Target, a DUF86 domain-containing protein from Bacteroidales: MRQVNPEKESIYYIQQWSKEINCADDFLASMDKVMVFNACVMRLQVIGEQVGKLLSLQPSPLSEYKEIPWLAIYDMRNLISHEYSNVDEQIVFTTIKNDLIELDKVITVLLNKYL

Starting design, a 71-residue minibinder: PAIFFFLGVQALVFRKKDDPELKAAFDEASKEMKEYLRQGDFAGFKAALKEFLRKYRDELGDNPDIDRFLN

The two are predicted to dock like this:
Amino acid sequence: MRQVNPEKESIYYIQQWSKEINCADDFLASMDKVMVFNACVMRLQVIGEQVGKLLSLQPSPLSEYKEIPWLAIYDMRNLISHEYSNVDEQIVFTTIKNDLIELDKVITVLLNKYL
Amino acid sequence: PAIFFFLGVQALVFRKKDDPELKAAFDEASKEMKEYLRQGDFAGFKAALKEFLRKYRDELGDNPDIDRFLN
């Protein structure tokens, strides 16, 4: 779907692409998996950018979910854009496997509420 | 999510271009934090991140997310 929510689309692709990534070192195991790493990082950047747009709304729908560090997620986008060489495979792996699921739950609730 | 928060802190540290000691301290602390993640020790990761944030709180500037994470 070409006009699905960008955060949900990015989470879906990351989850599909990373199915065979079982530890951080897997991202480095082959050229194909290095490409998966880069694609996942690009999608994390998209997620951070969309969070920034949602944070700018008045009122922001994100204000109800203070347990999620929305500013940090937006700052992740800035890190990826300007300091890509400092983006570490262990951090990306753990983000994708642990934190992304929690974000997906919140995005799902927000979409149901406002659509 | 503590990992997203780690990434945000990393971004803040790198924006402090005139503080090489902060960058070096973060780089050293982050090695320990990443090892906790490699071991699956999320409690250790969070504790190490909190220790870094408490020590360098003033250098990182006003940030409600840091304050919330520490409390």

The site was mostly helical. It combined a hydrophobic patch, including target residues I73, M76, I91, L100 and L103, with acidic side chains such as D75, E83, D88 and D99. The binder laid its first helix along this surface, and its other three helices added scattered contacts. All structures and binding outcomes described here were predicted by computation, and none came from an assay. Each mutant was compared with its parent, the best design up to that point.

The first mutant combined F4V and Q10F in helix 1. F4 had sat among target residues I73, M76, T95, D99, L100 and L103, while Q10 had touched the target's L79 and hydrogen-bonded to the backbone of its N86. The mutant was predicted to bind more loosely than the parent and was dropped. It could not be placed reliably on the target, so the cause might have been lost packing at position 4, a lost hydrogen bond at position 10, or both.

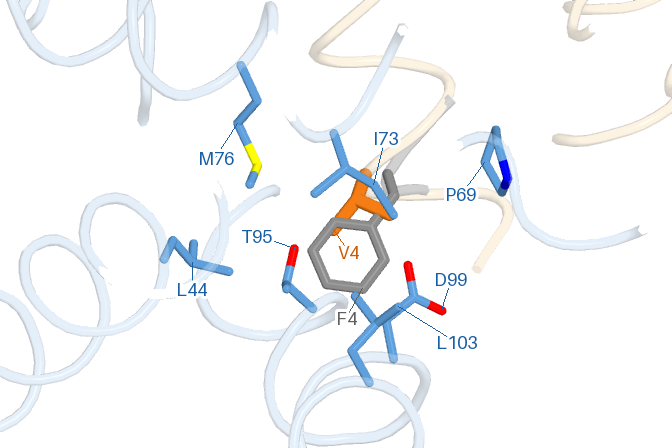
F4V, with the old side chain in gray, the new one in orange, and target residues including I73, M76, D99 and L103 in blue. The close-ups each come from a single predicted structure, whose polar contacts are dashed; a bond that most other predictions lack is treated as absent in the text.

R68N shortened a helix 4 arginine that had rested against the target's K66. With this replacement, affinity was expected to stay put, and the parent was retained. N68 found no lasting partner on the target, which suggested that the contact between two positively charged side chains had been worth little.

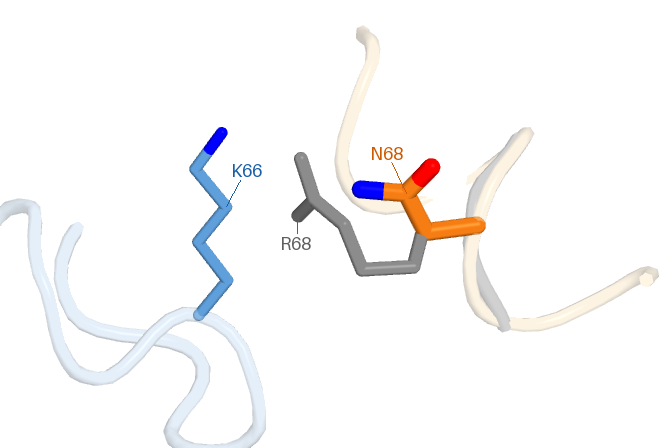
R68N and the target's K66.

D65A removed a helix 4 carboxylate from a residue lying against the target's P69. Predicted binding dropped, and the aspartate stayed. No dependable model of the complex emerged to explain the loss, although alanine would have given up any polar interactions made by that side chain.

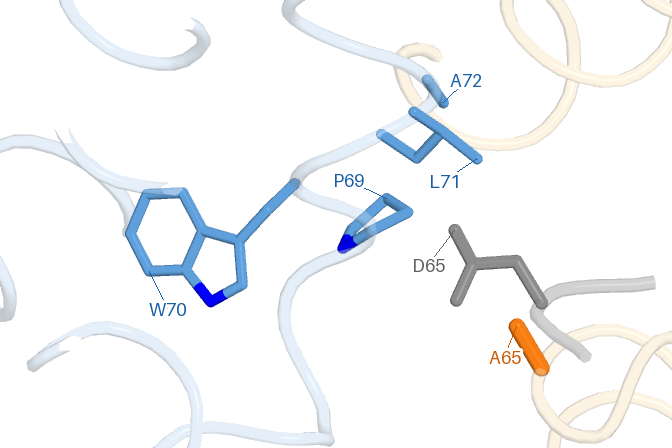
D65A with target residues P69, W70, L71 and A72.

F14H put a smaller, more polar ring late in helix 1, where phenylalanine had touched the target's L79, E83 and N86. It did essentially nothing to computed binding and was not kept. H14 touched only E83, so the wider reach of the phenyl ring appeared dispensable.

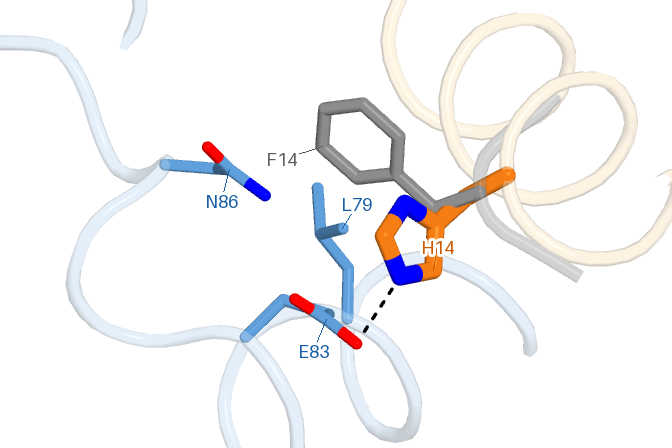
F14H with target residues L79, E83 and N86.

G8W was paired with R68E. G8, in helix 1, had only grazed the target's A72 and D75, and R68 had leaned on its K66. The outcome was a binder predicted to be far looser than the parent, with no trustworthy bound position. Tryptophan may have been too large for the space over the glycine, but the charge reversal at position 68 could also have contributed.

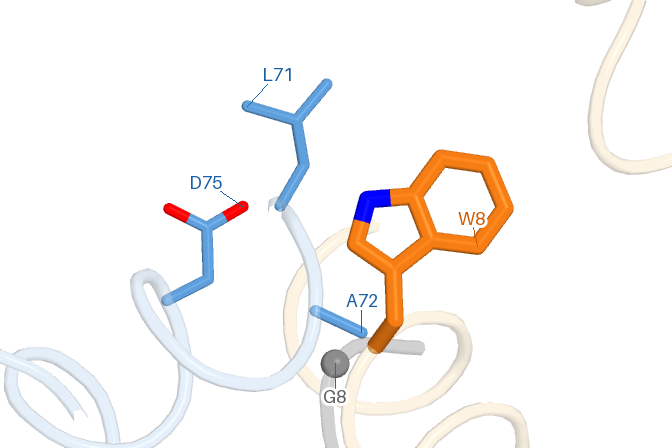
G8W with target residues L71, A72 and D75.

F42M exchanged a helix 3 ring, which had lain against the target's T94 and N98, for a flexible hydrophobic chain. Affinity was expected to increase, and this mutant became the parent. M42 only brushed those two residues, and the binder's D65 lost its contact with the target's P69, so the contacts did not explain the gain. Methionine may simply have been easier to accommodate there.

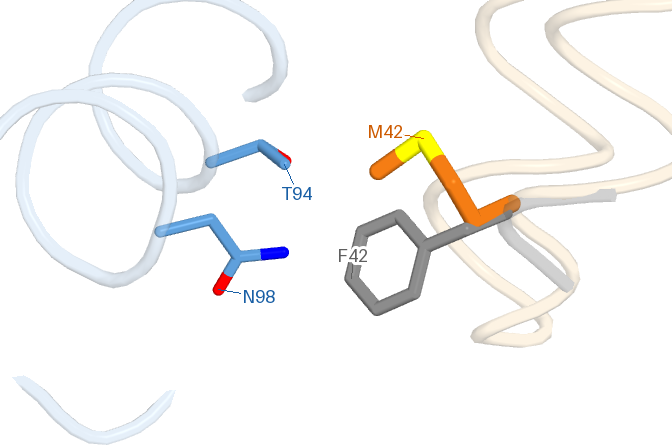
F42M with target residues T94 and N98.

G8E and R68I came next. In the new parent, G8 lightly touched the target's A72 and D75, and R68 just reached its K66. Given these replacements, predicted binding fell steeply, and both were discarded. The complex could not be modelled with confidence. Glutamate might have crowded the site or been repelled by the target's D75, though its effect was not separated from that of the isoleucine.

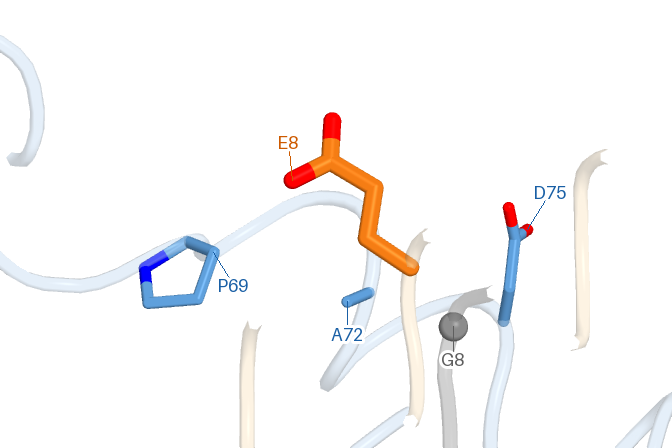
G8E with target residues P69, A72 and D75.

F14S with R68A trimmed two large side chains, the first from against the target's L79, E83 and N86 and the second from the edge of its K66. The pair made essentially no difference to modelled binding and was not carried forward. S14 hydrogen-bonded to the target's E83, while A68 held no steady contact. The new bond may have offset the lost packing, or neither large side chain may have contributed much.

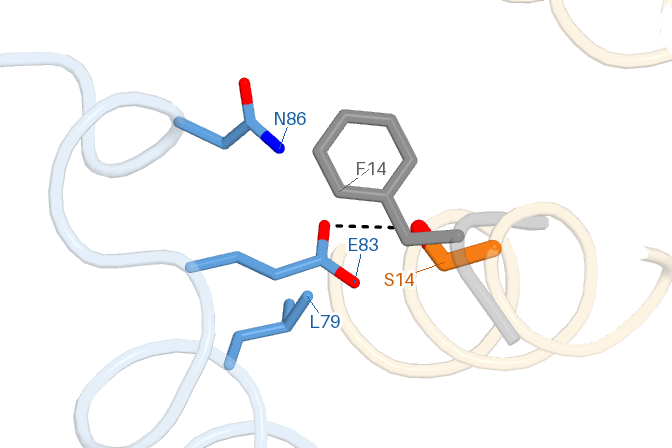
F14S with target residues L79, E83 and N86.

Q10I placed a branched hydrophobic residue where the parent's glutamine touched the target's L79. The mutant was predicted to bind on par with the parent, which stayed in place. I10 met both L79 and N86 on the target, but in helix 2, K34 no longer packed against the target's D88, nor L37 against its T94. Small gains and losses may have cancelled.

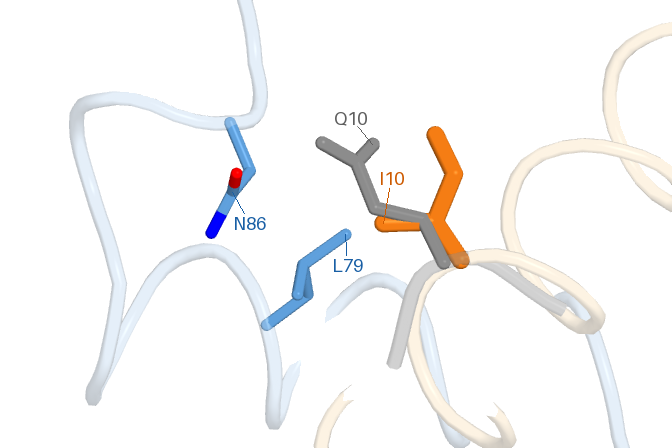
Q10I with target residues L79 and N86.

A2P and F6Y altered the beginning of helix 1. The backbone of A2 had hydrogen-bonded to the target's D99, and F6 had rested on its I91. With both replacements, affinity was predicted to increase, and the mutant became the parent. P2, lacking a backbone NH, only skimmed the target's N98 and D99. Y6 stayed on I91, and F14 lost touch with the target's N86. Proline may have steadied the start of the helix, or tyrosine may have suited a partly exposed position, but neither was tested alone.

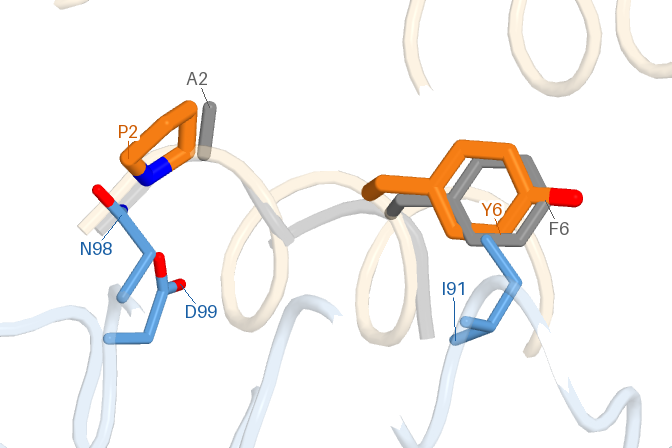
A2P and F6Y with target residues I91, N98 and D99.

F4V was then made by itself. The parent's ring touched the target's I73, M76, T95, D99 and L103, and its backbone hydrogen-bonded to D99. Computed binding dropped, so phenylalanine was retained. V4 preserved the backbone bond and touched the target's A72, I73 and D99, but lost M76, T95 and L103. It was probably too short to fill the hydrophobic pocket.

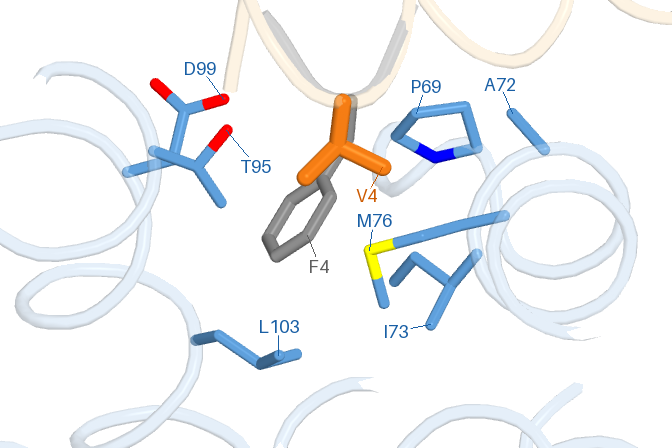
F4V with target residues including A72, I73, M76, T95, D99 and L103.

F4Y added a hydroxyl to the same ring, in the pocket bounded by the target's I73, M76 and L103. Its predicted effect was to reduce binding greatly. Y4 hydrogen-bonded to the backbone of the target's D99 and touched P69, but lost M76 and T95. The binder's I3 also lost its backbone bond to D99, and P1 left the target's I68 and P69. Accommodating the hydroxyl seemed to displace the binder's N-terminus, a cost that new hydrogen bonds from Q10 and D65 did not repay.

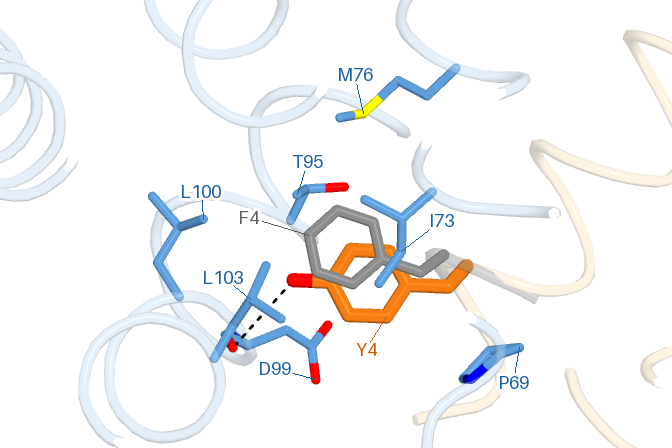
F4Y with target residues including P69, I73, M76, D99 and L103.

I3K introduced a positive charge early in helix 1, where isoleucine had touched the target's T94, T95 and D99 and made a backbone hydrogen bond to D99. The mutant was predicted to bind about as tightly as the parent and was not adopted. K3 kept those contacts and added a salt bridge to D99. Helix 1 gained other contacts, while L37 left the target's Q90 and T94. That loss, or the cost of stripping water from the charges, may have offset the bridge.

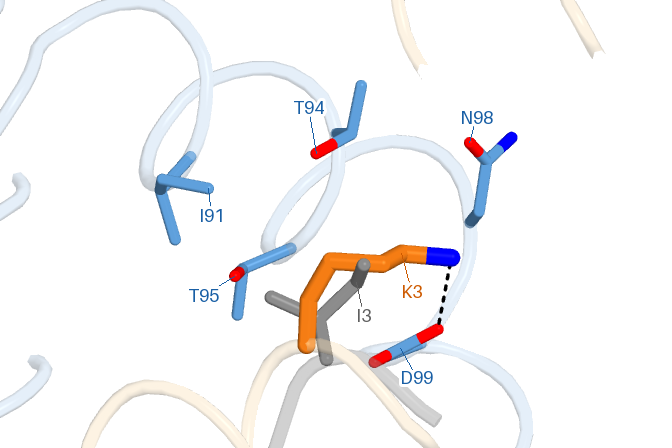
I3K with target residues including T94, T95 and D99.

I3A instead cut that isoleucine, lying against the target's T94, T95 and D99, back to a methyl group. Affinity was expected to rise, and this mutant became the parent. A3 still touched both threonines and kept the backbone bond to D99. F4 now reached the target's L44, and Q10 and F14 regained its N86, although K34 lost its I91. A small side chain may have let the helix settle more closely. Lysine had brought the same gains elsewhere, so the difference may have been that alanine added no charge and left the contacts of L37 intact.

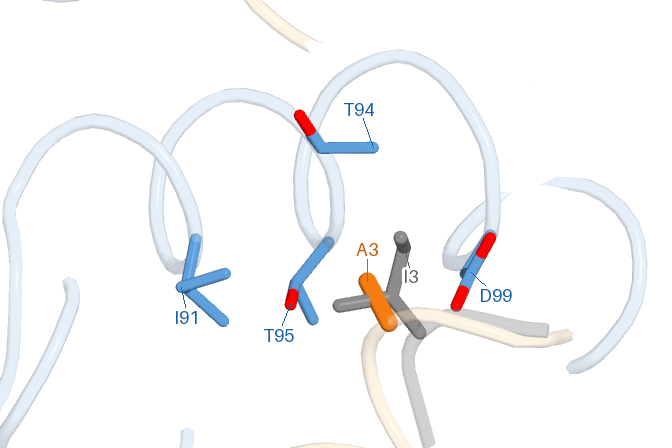
I3A with target residues I91, T94, T95 and D99.

F5Y in helix 1 was combined with F45L in helix 3. F5 had lain on the target's P69, and F45 had made glancing contact with its I91. Given this pair, predicted binding dropped sharply, and neither was kept. Y5 remained on P69, and L45 had no consistent target contact. Despite a few gains elsewhere, F4 lost the target's L44 and L100, and P1 lost its I68. Either the added hydroxyl or altered packing within the binder could have shifted F4 in its pocket.

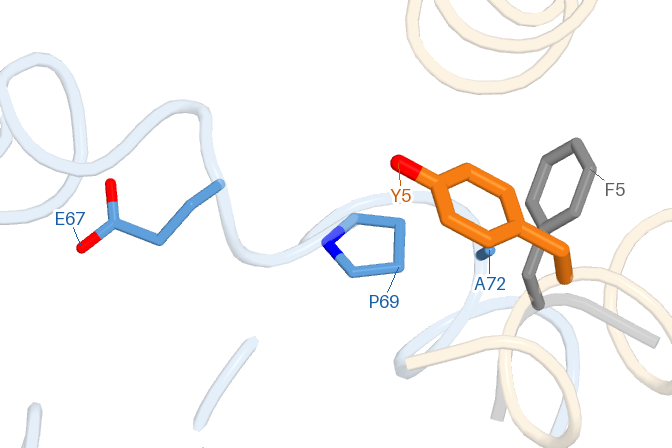
F5Y with target residues E67, P69 and A72.

R15Q and E35A removed two charges. R15, in helix 1, had formed a salt bridge with the target's D75, while E35, in helix 2, had no regular partner on the target. Together they did essentially nothing to predicted binding, and the parent stood. Q15 just grazed the target's N78, and A35 stayed clear of the interface. Either the bridge mattered little or the two replacements compensated for each other.

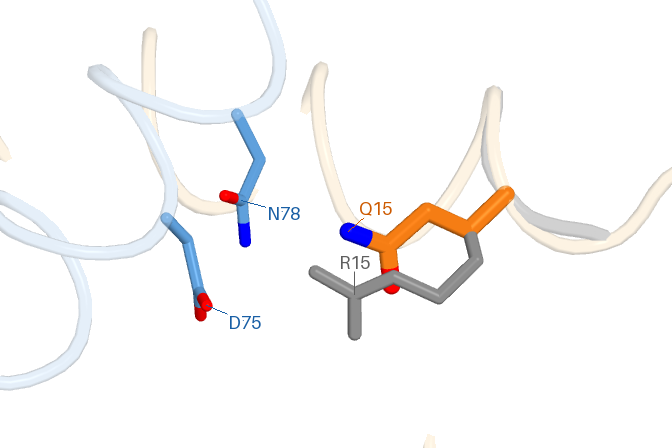
R15Q, from the double mutant, with target residues D75 and N78.

R15Q alone removed the same bridge to the target's D75 while leaving E35 in place. Binding was again predicted to be on par with the parent, so arginine stayed. Q15 once more made only faint contact with the target's N78. This argued against compensation by E35A and suggested that the bridge added little, as is common for ion pairs exposed to water.

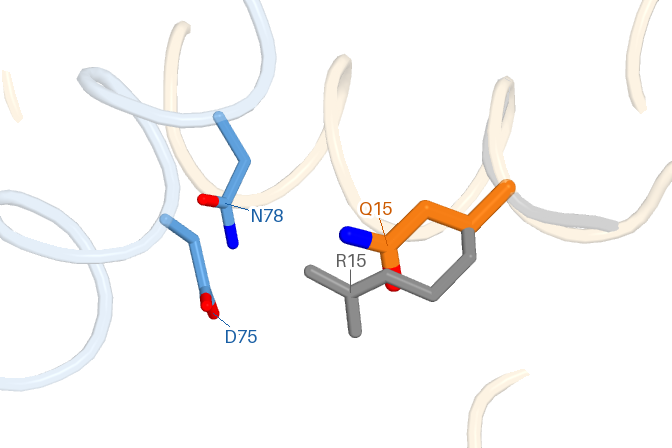
R15Q, as a single replacement, with target residues D75 and N78.

The best design overall carried A2P, I3A, F6Y and F42M. It was predicted to bind far better than the starting design, and its interface was modelled with confidence.

Its sequence: PPAFFYLGVQALVFRKKDDPELKAAFDEASKEMKEYLRQGDMAGFKAALKEFLRKYRDELGDNPDIDRFLN

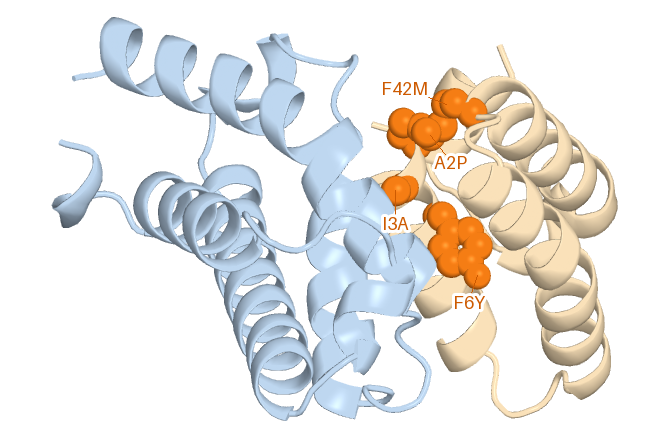
The whole final complex, with the target in pale blue, the binder in pale orange, and side chains that differ from the start as orange spheres.

Taken together, the predictions favored a binder anchored by the beginning of helix 1. They favored phenylalanine at position 4, seated among the target's L44, I73, M76, L100 and L103, with the backbones of positions 3 and 4 hydrogen-bonded to its D99. Alanine was preferred to isoleucine or lysine at position 3, and methionine to phenylalanine at position 42, while P2 and Y6 were favored as a pair. Aspartate was preferred to alanine at position 65, and in the final model it hydrogen-bonded to the backbone of the target's L71 and A72. Binder positions 10, 14, 15 and 68 each tolerated at least one quite different side chain, and neither adding a salt bridge at position 3 nor removing one at position 15 moved predicted binding appreciably.

The predictions argued against shrinking F4 or giving it a hydroxyl. Less directly, because the evidence came from double mutants, they favored leaving glycine at position 8, free of bulk or negative charge beside the target's A72 and D75, and avoiding the combination of F5Y and F45L.